# Mutations in a minibinder against an RNA polymerase alpha subunit C-terminal domain-containing protein

Target, from Desulfobacterales: MEKQVAISILKGMTLSKCAHLHGISKLKCQTIVNTYCLKSNRALYDKLRWNPFDPGAPVTELRKHAQIFIDGAAINEKVTLHSSIWALPEVPIRILNALWESNFTDIQEILEYDQRSLLRLRNVGKGGLKKLLISLGKYGFSIKNIQKIPI

Starting binder: MTEEERERRVIERKFRRKGRILSIVIRAARSDPSLAWYARSARELRAELRRLERRHRRGEPVDQELMEVAAVIPSGGYGEIAEEAEERAQ

Folding the sequences together gives this model.
Amino acid sequence: MEKQVAISILKGMTLSKCAHLHGISKLKCQTIVNTYCLKSNRALYDKLRWNPFDPGAPVTELRKHAQIFIDGAAINEKVTLHSSIWALPEVPIRILNALWESNFTDIQEILEYDQRSLLRLRNVGKGGLKKLLISLGKYGFSIKNIQKIPI
Amino acid sequence: MTEEERERRVIERKFRRKGRILSIVIRAARSDPSLAWYARSARELRAELRRLERRHRRGEPVDQELMEVAAVIPSGGYGEIAEEAEERAQ
């Protein structure tokens, strides 16, 4: 549903029509398309935000790059070592932001660190790290020196 | 090794790794016309990475600009293109 909502809006469906068709608010539709684009291409998304204090980008600006965002999301569906960190499923956005703010762009860069080193990063705690490690493990990836992961 | 040395090595590794990916894509496009757009983009990104690397060697802070350029590579799928190209060249 959220992927369909985001793509429809990017292709030109109004927020009002999309909200009606899916039985959700216009604000929710706007949030869905912004989150979709952010995860698809964070660097481009950051350039389209109205200002650094605005939590989102105007839909009109996102639509100018609709195909780029759709293509980026498609690239993220096949998770590899070369993938953006934003391709990892079920990792809280707050944790991905923390990694992004520490200059992580690719999954393989995370794998160069051990658990202690990741915990030293700003805004990365044990709960968030556990969710990150679970997501990485879905694809057979593990960080250094993490041979005993508590269950 | 000091924490400062570890951080410097991480940045240097990012420049090297990203540069290598882009160079492979550029080379692959010589025999694959479907990669022409990717090769054009890769040349521009590589030139920008090289400029940032020179500034970094001079001690200039480049973290934010490096992040903006480096993030394009995974979002655009350049790493996967480079990996496929190397496998075919085997």

All structures and binding outcomes here come from computational prediction, and none is measured.

## Binder helices 1, 3 and 4

E3W/G79T sharply lowers predicted affinity relative to the starting sequence. Binder E3, in helix 1, has no stable target contact, and G79, in helix 4, only grazes target H82. The mutant cannot be placed reliably on the target, and these sparse contacts do not explain why.

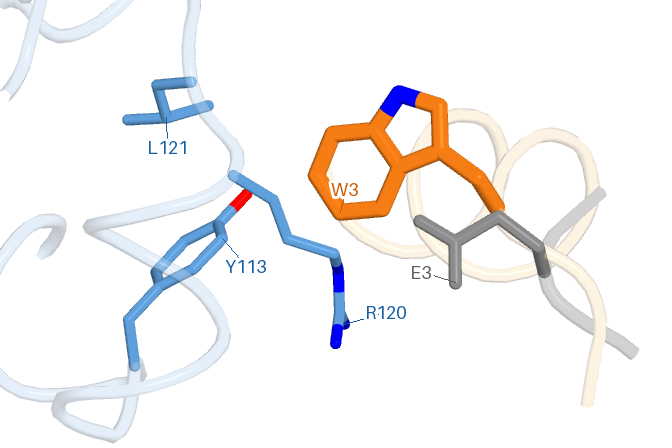
E3W overlaid on the parent pose near target Y113, R120 and L121, with the old side chain gray, the new one orange and target residues blue. Dashes in these pictures mark polar contacts in a single prediction; the text goes by what most predictions agree on, which may be fewer bonds.

The A70V/E80D design is a poorer predicted binder. In helix 3, valine at 70 brushes target T105 as alanine does, and in helix 4 the shorter D80 keeps the hydrogen bond to target T80. The cost may lie elsewhere: despite new packing along helix 1, binder R17 stops packing against target Q108, and binder P74 against target S83.

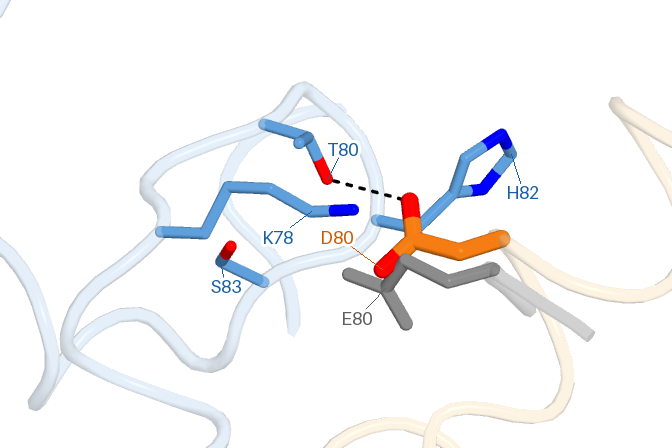
E80D with target K78, T80, H82 and S83.

K14A alone is predicted to be highly damaging. From helix 1, the lysine forms a salt bridge with target E109 and hydrogen-bonds to the backbone of target N103. Alanine can do neither, and no dependable binding mode remains, suggesting that this long, positive side chain anchors the helix.

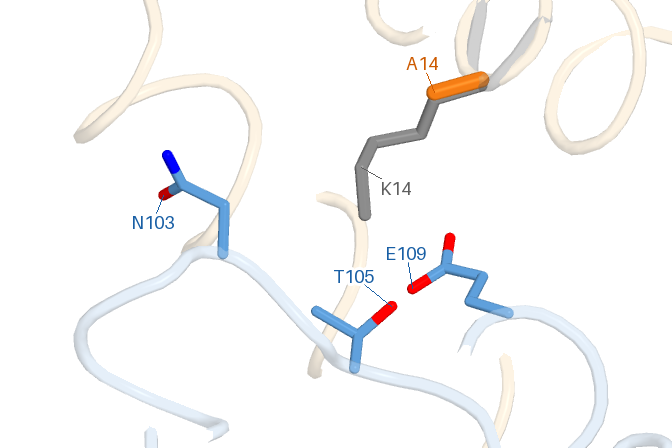
K14A overlaid on the parent pose, with target N103, T105 and E109.

For M67W/P74E, the predicted effect is strongly negative. In the parent's helix 3, M67 lies against target W100, N103 and T105, and P74 against target S83, S84 and D106. The mutant's placement is uncertain. Tryptophan may be too bulky, or glutamate may be repelled by target D106.

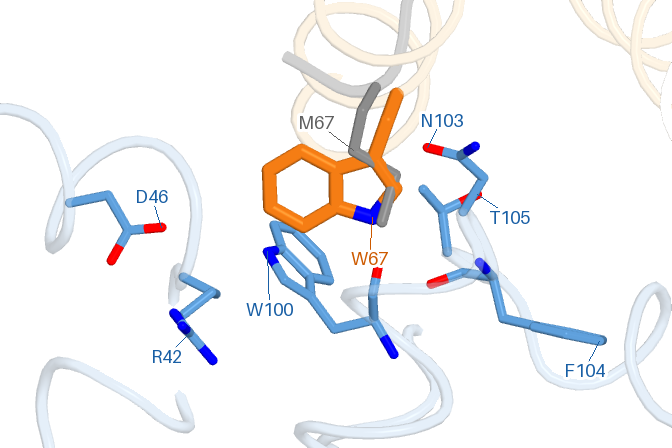
M67W overlaid on the parent pose, with target W100, N103, F104 and T105.

R17Q/M67A is predicted to diminish binding greatly. Binder R17, in helix 1, packs against target Q108 and pairs with target E112. Glutamine removes its charge, while alanine removes most of the side chain that meets target W100. No convincing complex emerges, and either loss could be responsible. The starting sequence remains the parent.

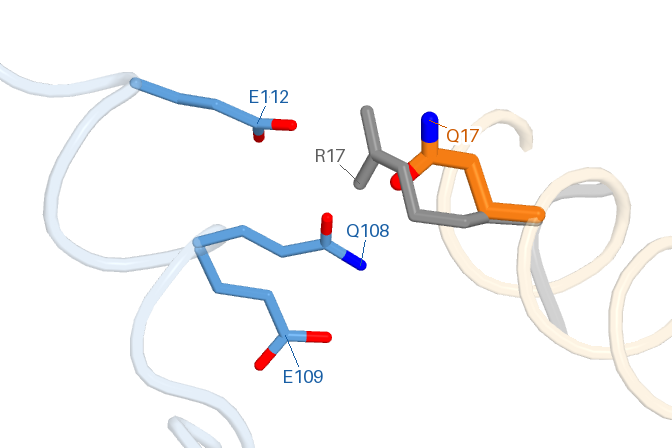
R17Q overlaid on the parent pose, with target Q108, E109 and E112.

## The surface around target N103, T105 and D106

K18Y/D63S is predicted to be advantageous and becomes the parent sequence. In helix 1, K18 hydrogen-bonds to target T105 and forms a salt bridge with D106; tyrosine hydrogen-bonds to both, so a charge seems dispensable here. Position 63, in helix 3, stays at the fringe of target N103. Binder R17 loses its bridge to target E112, but binder R6 and V10 gain packing against target Y113, and V10 against N103. This added packing may contribute to the gain.

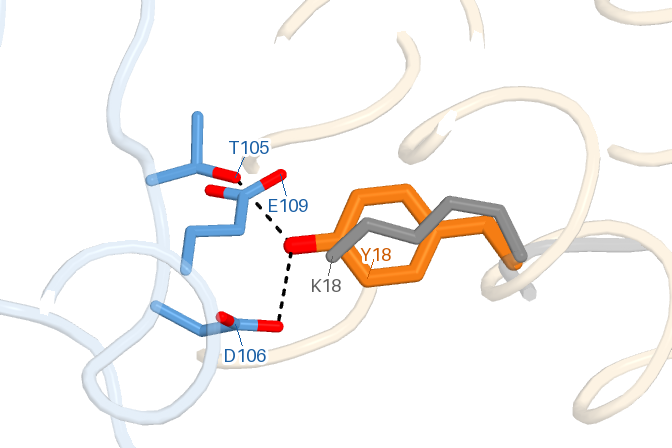
K18Y with target T105, D106 and E109.

Predicted affinity is lower with Y18Q/M67I. Glutamine keeps the hydrogen bond to target D106, and isoleucine the packing against target W100 and N103, but both lose target T105. Shorter side chains may simply fail to reach it. Binder R17 regains its bridge to target E112, which does not rescue the design.

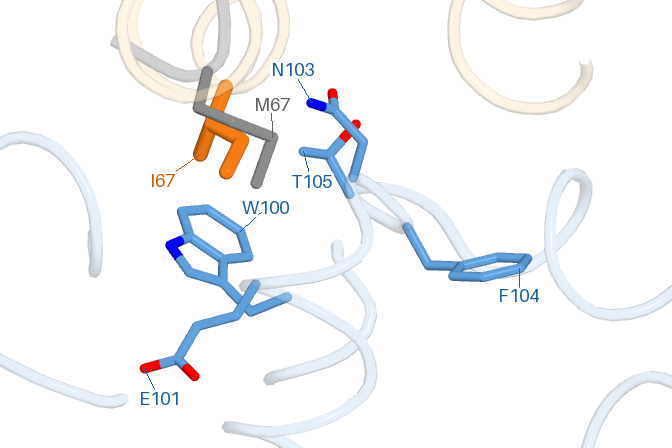
M67I with target W100, N103 and T105.

E68Y/P74T gives a much poorer predicted binder. In helix 3, Y68 packs against target A43 and K47, which glutamate only skims. T74 meets target S83 and S84, gaining the former but giving up proline's contact with D106. Binder R6 and V10 also stop packing against target Y113, a loss that may outweigh the new peripheral contacts.

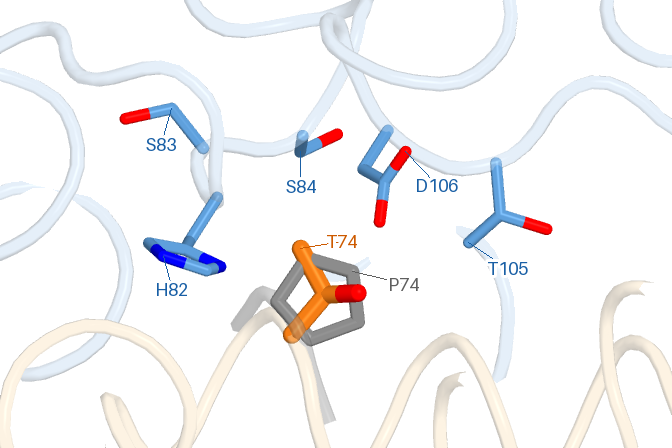
P74T with target S83, S84, T105 and D106.

The predicted effect of V10R/G77L is severely negative. Binder V10 fits against target N103 and Y113, while G77, in the loop before helix 4, is only marginally in contact with target I75. The mutant has no well-defined position on the target. Arginine may crowd the valine site, or the loop may need glycine's backbone freedom.

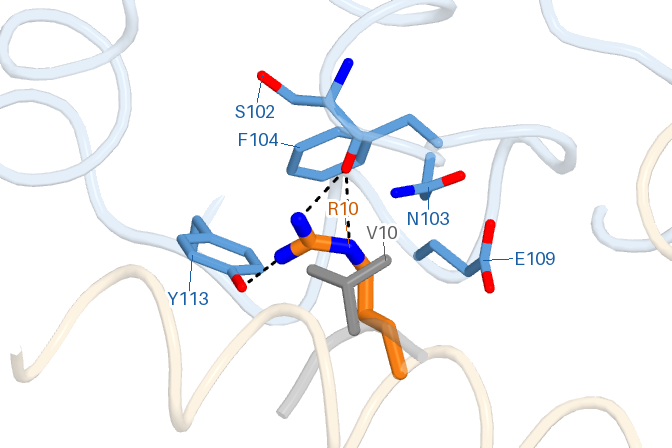
V10R with target N103, F104 and Y113.

## The start of helix 1 and the region from helix 3 to helix 4

E3Q/R9E is predicted to boost binding and is carried forward. Binder E3 lies at the edge of target R122, whereas Q3 hydrogen-bonds to target S102. R9 has no lasting contact, whereas E9 packs against target Y113. Binder R6 also gains packing with target S117, and binder I11 with target N103. The start of helix 1 appears better seated, though neither mutation can be credited alone.

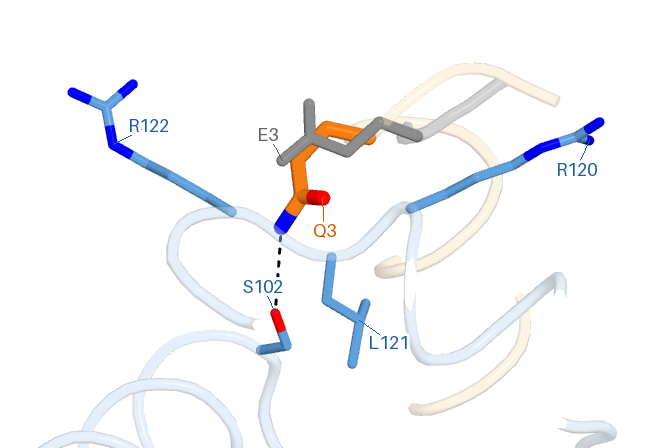
E3Q with target S102, R120, L121 and R122.

Predicted affinity falls steeply with L66R/M67Y. In helix 3, R66 makes only glancing contacts, as leucine does. Y67 abandons methionine's site on target W100, N103 and T105 and merely brushes target A43 and D46, suggesting that the rigid ring fits poorly. Binder R6 also loses its packing against target Y113 and S117.

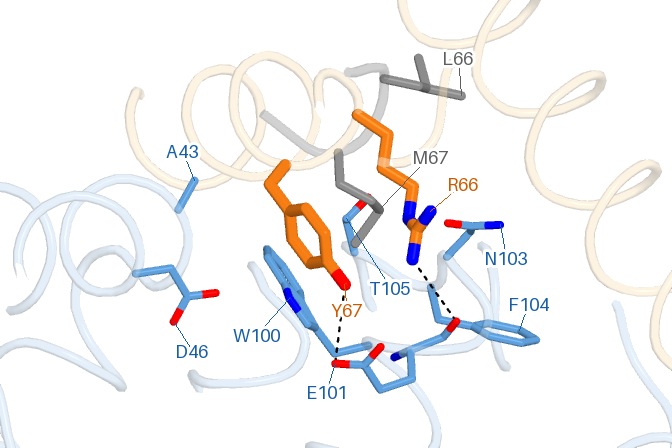
L66R/M67Y with target A43, D46, W100, N103 and T105.

G77H/E80Q is predicted to be damaging. Binder H77 gains packing against target I75, but Q80 loses glutamate's hydrogen bond to target T80 and its packing against H82. The neutral amide may be a weaker partner than the carboxylate, although the loop mutation could also be at fault.

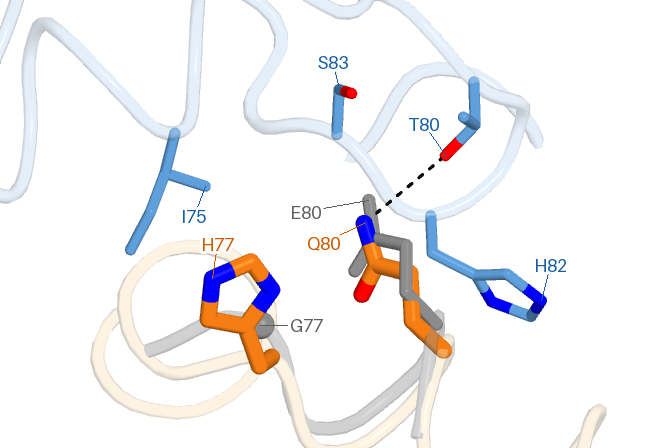
G77H/E80Q with target I75, T80, H82 and S83.

The M67F/G77L design is a far poorer predicted binder. A ring again replaces the flexible methionine beside target W100, and the modelled arrangement is unreliable. Both designs containing G77L behave this way, so phenylalanine cannot be blamed on its own. The parent sequence is unchanged.

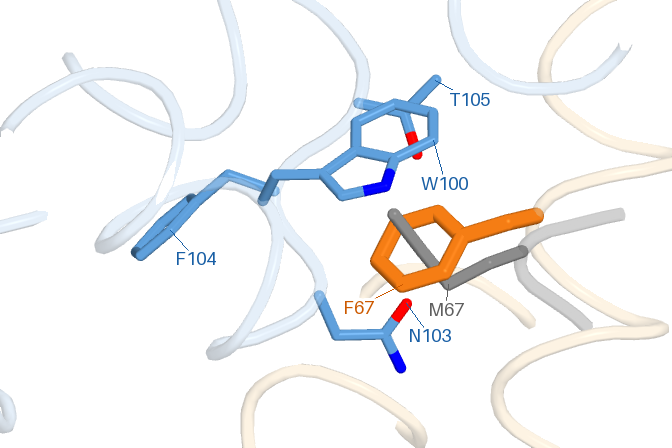
M67F with target W100, N103, F104 and T105.

## The surfaces around target Y113 and H82

With R6L alone, predicted affinity is higher, and this design becomes the parent sequence. In helix 1, R6 packs against target Y113, S117 and L121 and hydrogen-bonds to S117. Leucine gives up that bond, keeps the packing and adds target F104. A nonpolar side chain probably suits this largely hydrophobic patch better than a charged one. Nearby, binder E7 takes over from Q3 in bonding to target S102, and the backbone of binder M1 bonds to target R120.

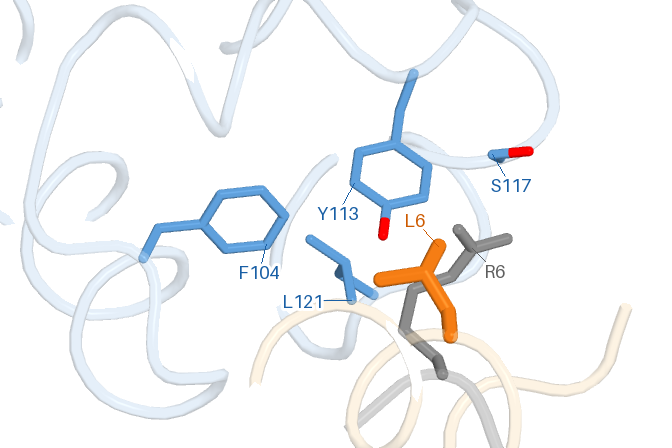
R6L with target F104, Y113, S117 and L121.

E9R/E80Y is predicted to diminish binding. Binder E9 hydrogen-bonds to and packs against target Y113, which the restored arginine hardly reaches. Y80 trades the contacts with target T80 and H82 for packing against I75, and binder L6 loses target F104. New contacts, including binder W37 with target L44 and I68, evidently do not compensate.

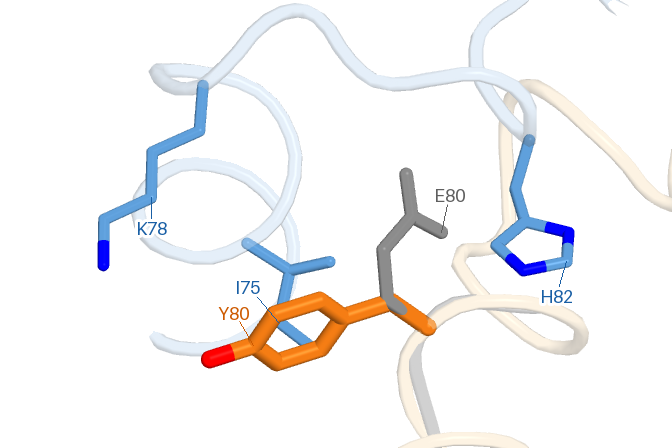
E80Y with the parent binder overlaid on the new pose, showing target I75, K78 and H82.

E9H/E68D is predicted to be tolerated, with essentially no change, and the parent sequence is retained. Histidine preserves both the hydrogen bond and the packing with target Y113 and adds a bond to the backbone of target P150, so position 9 seems not to require a negative charge. D68 loses glutamate's faint contact with target A43. New bonds from binder R13 and R16 to the backbone of target I151 may be offset by binder L6 losing target F104 and binder E7 losing its bond to target S102.

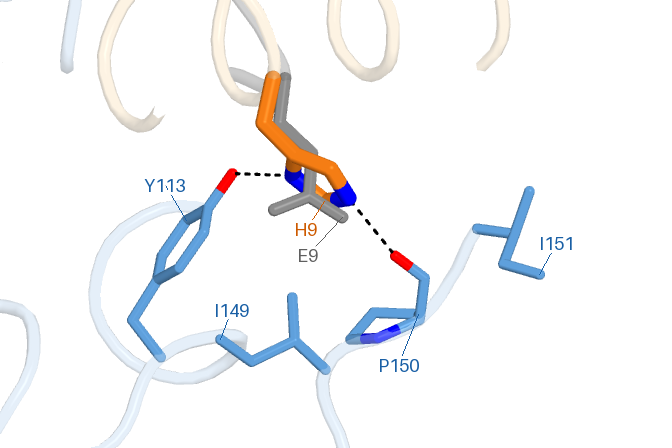
E9H with target Y113, I149, P150 and I151.

## The complete interface

The best design carries E3Q/R6L/R9E/K18Y/D63S. It is a far better predicted binder than the starting sequence, and its interface is modelled with confidence.

Final binder: MTQEELEREVIERKFRRYGRILSIVIRAARSDPSLAWYARSARELRAELRRLERRHRRGEPVSQELMEVAAVIPSGGYGEIAEEAEERAQ

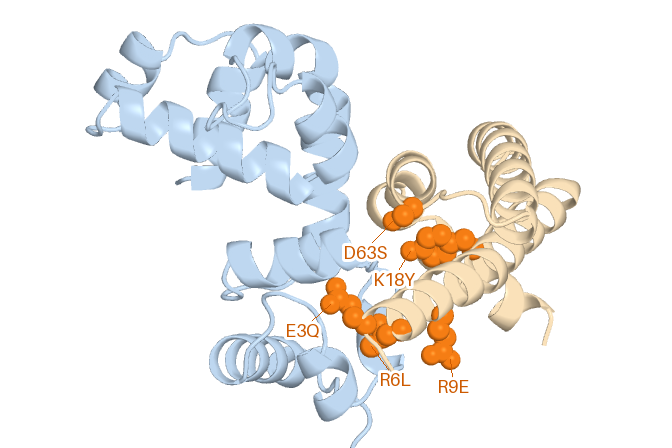
The final complex, with the target pale blue, the binder pale orange and side chains that differ from the start as orange spheres.

The predictions favor a binder whose helix 1 presents nonpolar side chains to the target's F104/Y113/L121 patch and positive ones to its acidic residues. The clearest evidence comes from single mutations: leucine is preferred to arginine at binder position 6, and lysine to alanine at 14, opposite target E109. Paired mutations suggest keeping a compact valine at 10, a residue that can both pack against and hydrogen-bond to target Y113 at 9 (glutamate or histidine), and tyrosine at 18 to span target T105 and D106. Binder R13 and R17 supply positive charge opposite target E112 and D106 in the final model.

Beyond helix 1, the predictions favor flexible M67 against target W100, N103 and T105, P74 against target S84 and D106, glycine at 77, and E80 against target T80 and H82. Every design altering one of these binder positions has lower predicted affinity, though each also carries a second mutation. The changes to avoid are aromatic or shortened side chains at 67, larger residues at 77, loss of K14, and peripheral contacts gained at the expense of those with target T105 and Y113.